Designing a minibinder against ACP phosphodiesterase

An arginine on one helix of ACP phosphodiesterase from Thermodesulfobacteriota faces both a helix and a strand of this 85-residue minibinder. All structures and outcomes here are computed, and none has been tested by experiment.

Target: MNFLAHLFLADITRDSLIGQLLGDFVKGSALGKYSGDIQSAILFHRKIDSYCDAHPLTRVSRNRVGPRRRRFAGVIVDVAYDHFLAQNWHCFHPEPLSAFARRVYAVLRQDPTPLPARLDSVLPKMIAHDWLAGYLDLNNIAMALDRIAGRLSRGAPFLGSIVDIREHYVGMQNDFLSFFPDLIRFSKAYSRQSAAAPSHSS

Starting binder: DDEEIEELVDEIAEEVEEYRRENPDAPEGSVLLEGFVTRGDGNYELEVSKSEGRFTVTATDSSGRSRRVTRRSLREALRILLAQL

The predicted pose of the binder on its target:
Amino acid sequence: MNFLAHLFLADITRDSLIGQLLGDFVKGSALGKYSGDIQSAILFHRKIDSYCDAHPLTRVSRNRVGPRRRRFAGVIVDVAYDHFLAQNWHCFHPEPLSAFARRVYAVLRQDPTPLPARLDSVLPKMIAHDWLAGYLDLNNIAMALDRIAGRLSRGAPFLGSIVDIREHYVGMQNDFLSFFPDLIRFSKAYSRQSAAAPSHSS
Amino acid sequence: DDEEIEELVDEIAEEVEEYRRENPDAPEGSVLLEGFVTRGDGNYELEVSKSEGRFTVTATDSSGRSRRVTRRSLREALRILLAQL
């Protein structure tokens, strides 16, 4: 899953929004630089992504990606699923997507957590250009995929990957709609377990 | 699966060699490739570097767990790493 899905799941579970974003940017031993709530949210982000990767329906979506870009299928599906979440937002959240995005941006803008350089560069752009609501527009999805390609040492095979989403649009959307309720249930159950198990088991 | 591994090895090794031809002055230990690999049910961030005549290949899964292999041969390092995924 990508930025919109992680922030949606953080919101409905009352998890740290900045911690869920940090999950894509904090690697290895850098986890120890963060406090309890932020560290817990980074770990929750990783549990969410591990659950997504192992789910049969996300595997079906990855297998729809053509052989030329099959190596990148995971990233393509992650971005595609944020588009499908935006497209079907009214099914999952009572707040309109634009209002959700504004509220989330306000919280993130005021968060004092020190950020790694890549997120410190990304977050102002996300807010200024309204990436979260922008995922509704498939052209913005294409630009998001091409930005990811531009960060790779060899991004050329990944360029134009929007074609894999467009060619398999209905199938991938159906996969998402069947998958996402499972992810919501998993995330709520994980959150309840973590809240019920304080720093000591007794 | 051996055929899938050899296809990935060929693809990744060619990308690294293209980068090296385009960047002959790349410093020791610098990143030669930063990419992605989908294999089985796993999605991995892949990194390749070279230092002191040895290639280090690292794969990091979505849980943040990393696997690392260091060898003189890039293709051997990739083959060993991908077999663990």

Every replacement is in the binder. Each variant is made from, and compared with, the current lead, initially the starting design.

1. How does D41S/S62R fare? It is predicted to be neutral, so the lead stays. Binder D41 gives up its salt bridge to target R59, while the new arginine turns a serine's modest contacts into salt bridges with target D49, D53 and D78. The loss and gain may cancel.

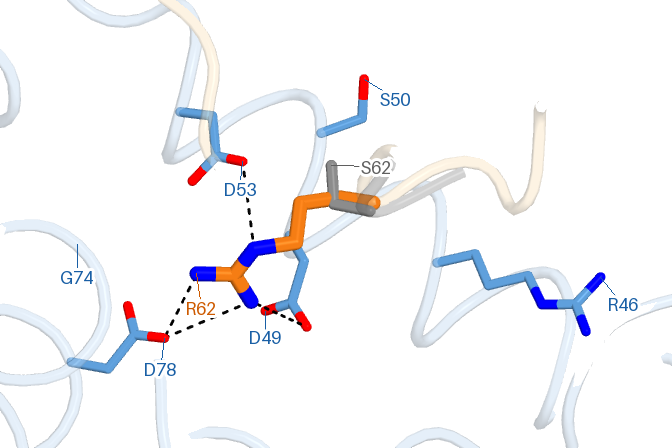
S62R near target D49, D53 and D78, with the old side chain gray, the new one orange and target residues blue. In every panel, a dashed line is a polar contact in that particular model; some don't hold up in repeat predictions, and the text doesn't count them.

2. What does E11Y/L32I/S63K do? It scores far below the lead and is dropped. No reliable binding arrangement is predicted. In the lead, binder E11 rests against target R71, while L32 and S63 only graze the target. Removing an acid beside that arginine may hurt, but no single replacement can be blamed.

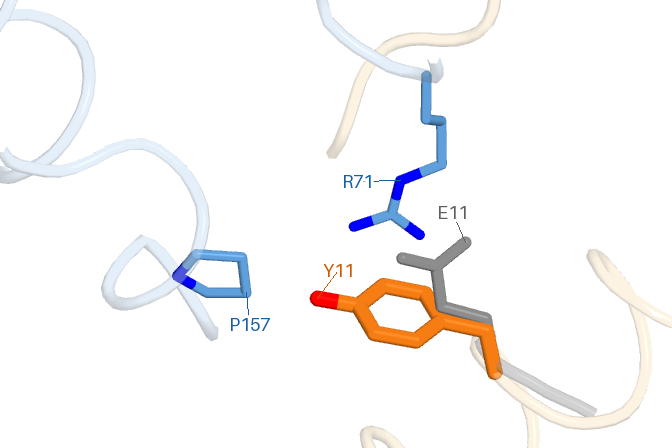
E11Y near target R71 and P157, with the variant laid onto the earlier design's pose.

3. What follows from T38S/N43I? The pair is predicted to be strongly deleterious, and its placement on the target is uncertain. In the lead, binder T38 hydrogen-bonds to the backbone of target R71 and G74, and N43 to target D53. Serine lacks threonine's strand-favoring branch and isoleucine has no polar side chain, so either could unsettle this region. Neither is kept.

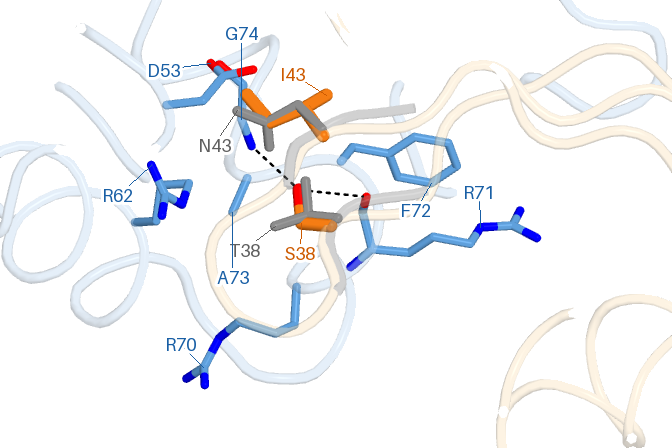
T38S/N43I near target D53, R71 and G74.

4. How does V31T/S62E/S63D compare? It scores far below the lead, with no dependable fit, and is discarded. Binder V31 has no lasting target contact, but S62 sits against target D49 and D53, with S63 next to it. Placing acids beside acids plausibly causes repulsion.

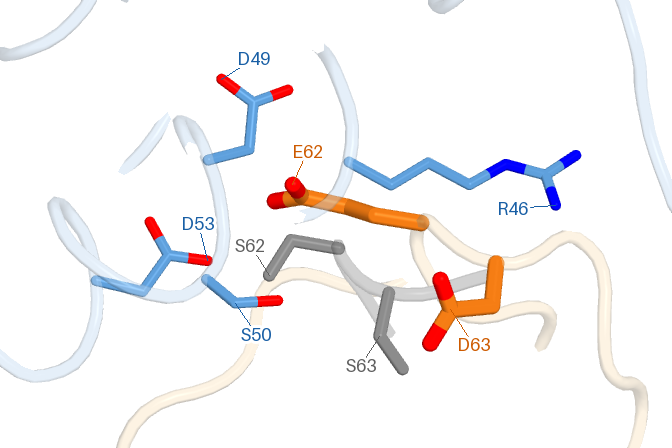
S62E/S63D near target R46, D49, S50 and D53.

5. What is the effect of E7R/Y19E? It scores above the lead and takes its place. Binder position 7 makes no consistent contact with either side chain. Y19 only brushes target S153, whereas E19 forms a salt bridge with target R154. Binder E11 also gains a salt bridge to target R71. Better charge pairing along the helix is the likely reason, although E7R could contribute indirectly.

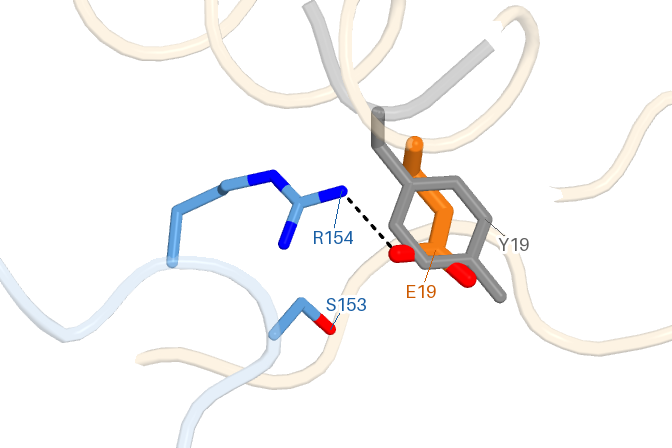
Y19E near target S153 and R154.

6. Where does E34K/F36L/S62R land? Below the lead, which is retained. Binder position 34 keeps its backbone hydrogen bonds to target S153, and the new arginine pairs with target D53 and D78. Binder F36 lies against target F72, V75, I148 and L152, but the smaller leucine no longer reaches I148. Poorer filling of this hydrophobic patch may be the cost, as may a lysine near basic target residues.

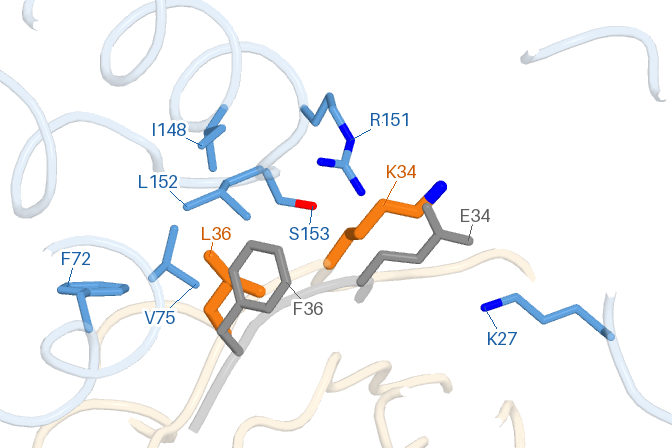
F36L/E34K near target K27, F72, V75, I148, R151, L152 and S153.

7. What happens with E11K/F36R/T38E? The variant is predicted to be highly deleterious and is set aside, having no credible bound position. It reverses the charge paired with target R71, puts a charge at the hydrophobic patch, and replaces the threonine that hydrogen-bonds to the target backbone. Any of these could be enough.

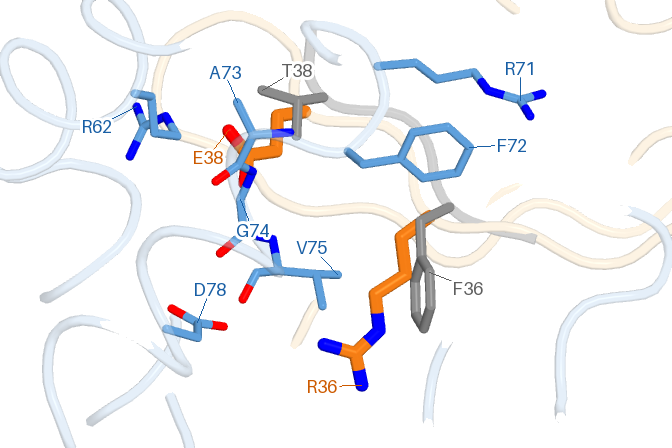
T38E/F36R near target R71, F72, G74 and V75, with the variant laid onto the earlier design's pose.

8. How does G35T/N43T/S62R perform? It scores far above the lead and is carried forward. Binder T35 adds a hydrogen bond to target R71, and T43 holds target D53 through a backbone hydrogen bond. The binder's new R62 forms salt bridges with target D49, D53 and D78, while binder D41 gains one with the target's own R62. S62R also appears in variants 1 and 6, which bring no gain, so its companions seem to matter. The threonines may also steady their strands.

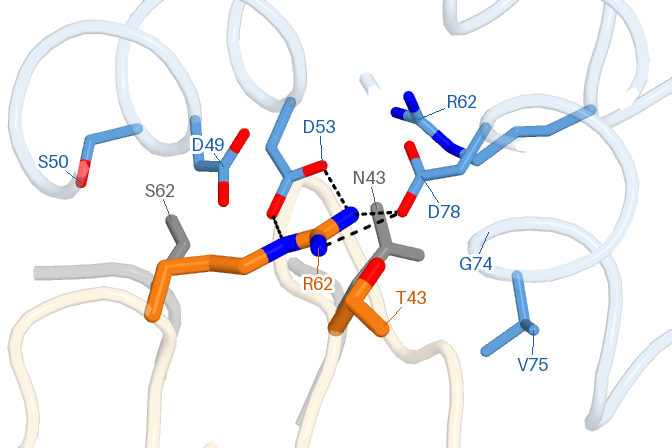
S62R/N43T near target D49, D53 and D78.

9. What comes of E15W/G64H? It is predicted to be strongly deleterious, and the lead stands. Binder W15 lies against target R154 and P157 but loses glutamate's salt bridge to R71. Binder H64 reaches target R46 and the backbone of G23 and V26, where glycine has no steady contact. The added contacts apparently cannot offset the lost charge pair, or the cost of replacing a flexible glycine.

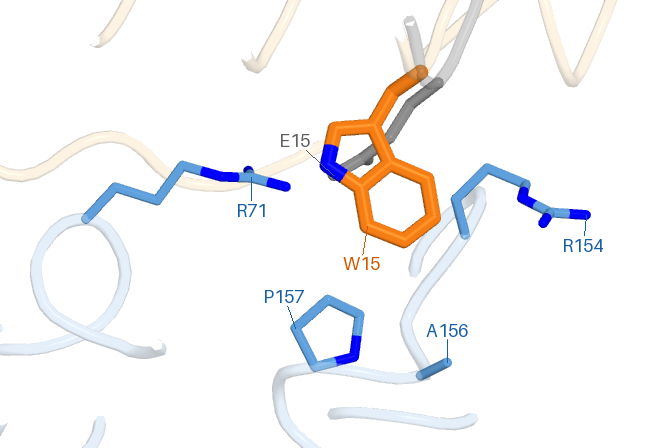
E15W near target R71, R154 and P157.

10. What about L32A/L33E? It scores level with the lead and is not adopted. Binder position 32 only skims target S153 with either residue. L33 leans on target S153 and R154, while glutamate makes little contact and no salt bridge. Neither leucine seems essential.

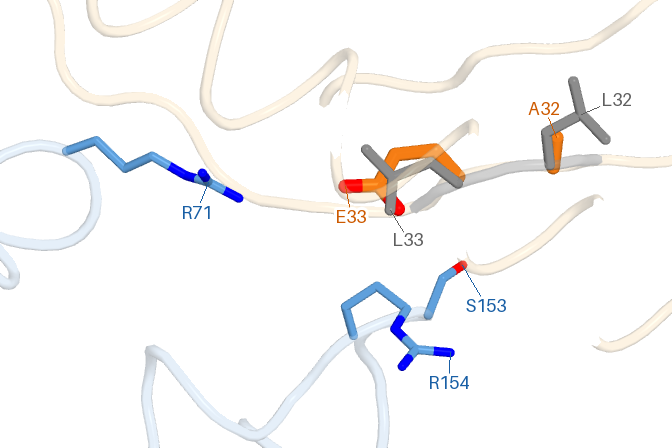
L33E/L32A near target R71, S153 and R154.

11. How does L8F/I12M turn out? It is predicted to be beneficial and becomes the current lead. Binder L8 contacts target R71, and phenylalanine extends that contact to R70. M12 settles against target R71, which isoleucine hardly reaches. Aromatic rings and flexible nonpolar chains suit arginine's flat tip and long stem, which may explain the gain despite binder E18 trading its salt bridge to target R154 for a backbone hydrogen bond.

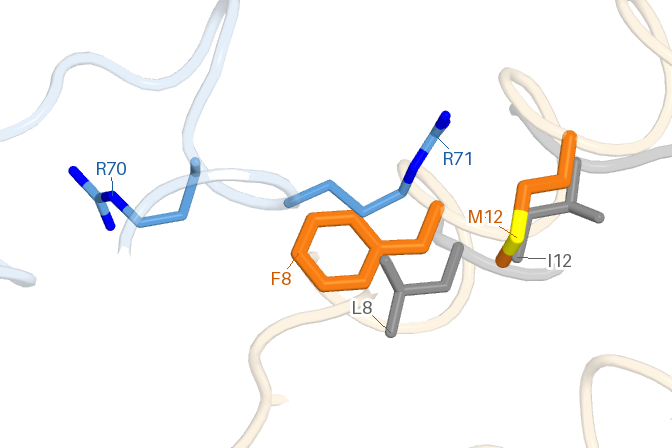
L8F/I12M near target R70 and R71.

12. What does F8W/L33Y/E45I bring? A score below the lead, so it is left behind. Binder W8 touches the same arginines as phenylalanine, and Y33 rests on target S153 and R154. However, I45 loses glutamate's salt bridges to target K27 and R151, and binder T35 and F36 lose hydrogen bonds to target R71. These polar losses probably outweigh the added packing.

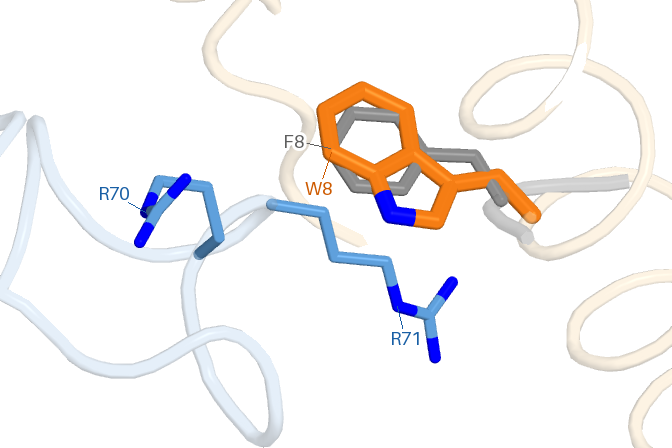
F8W near target R70 and R71.

13. How does E15A/G42A/E45T compare? It falls far below the lead and is not kept. Binder A15 still touches target R154 but cannot pair with R71, and T45 loses the salt bridges to target K27 and R151. Binder position 42 stays at the fringe of target D53. Together with variants 9 and 12, this suggests that both glutamates matter, though neither is changed alone.

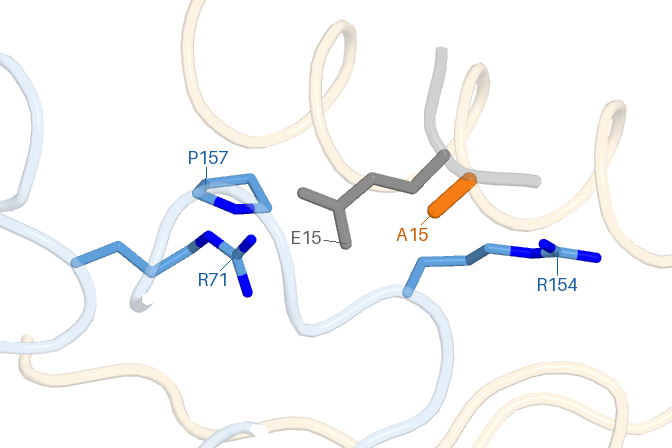
E15A near target R71, R154 and P157.

14. What results from E18K/D41Q? The pair is predicted to be deleterious, leaving the lead unchanged. Binder K18 loses the backbone hydrogen bond to target R154 and brings a like charge near it. Q41 keeps contact with target A54 but lacks aspartate's salt bridges to target R59 and R62. Both replacements plausibly weaken the charge match.

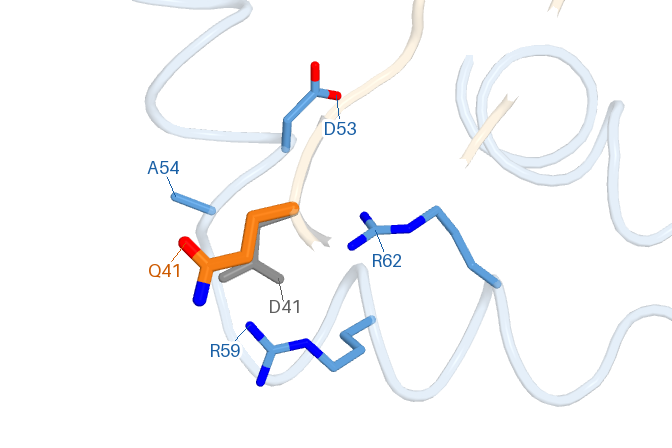
D41Q near target D53, A54, R59 and R62.

15. How does F8W/M12I/D41S fare? It scores below the lead and is not adopted. Binder W8 and I12 keep their predecessors' contacts with the target arginines, while S41 loses the salt bridges to target R59 and R62. That loss is the clearest explanation. D41S is tolerated in variant 1, but there a new arginine may compensate.

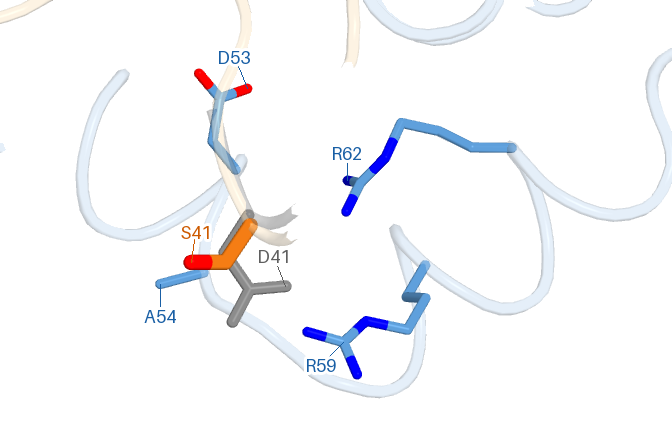
D41S near target D53, A54, R59 and R62.

The best design is variant 11, which carries E7R/L8F/I12M/Y19E/G35T/N43T/S62R. It scores far above the start, and its interface is predicted with confidence.

Final binder: DDEEIERFVDEMAEEVEEERRENPDAPEGSVLLETFVTRGDGTYELEVSKSEGRFTVTATDRSGRSRRVTRRSLREALRILLAQL

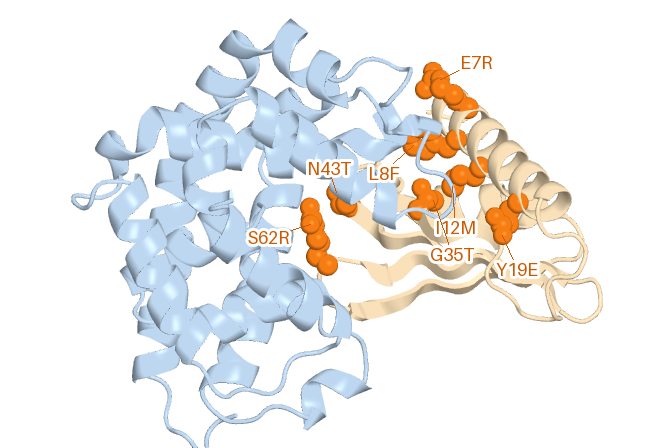
The final complex, with the target pale blue, the binder pale orange and side chains that differ from the start as orange spheres.

The predictions favor a binder that surrounds target R71, using acids at binder positions 11 and 15, phenylalanine at 8, methionine at 12 and hydrogen-bonding threonines at 35 and 38. The same strand should keep backbone hydrogen bonds from position 34 to target S153, and present phenylalanine at 36 to target V75, I148 and L152.

Elsewhere, they favor matched charges. Binder E19 and E22 pair with target R154, D41 with target R59 and R62, and E45 with target K27 and R151. The acidic cluster of target D49, D53 and D78 suits an arginine at binder position 62, with threonine at 43 nearby.

The modelled results argue against acids facing that cluster, lysines facing the target's basic residues, a smaller or charged side chain at binder position 36, and trading salt bridges for bulk. Because every variant combines replacements, these preferences remain inferences.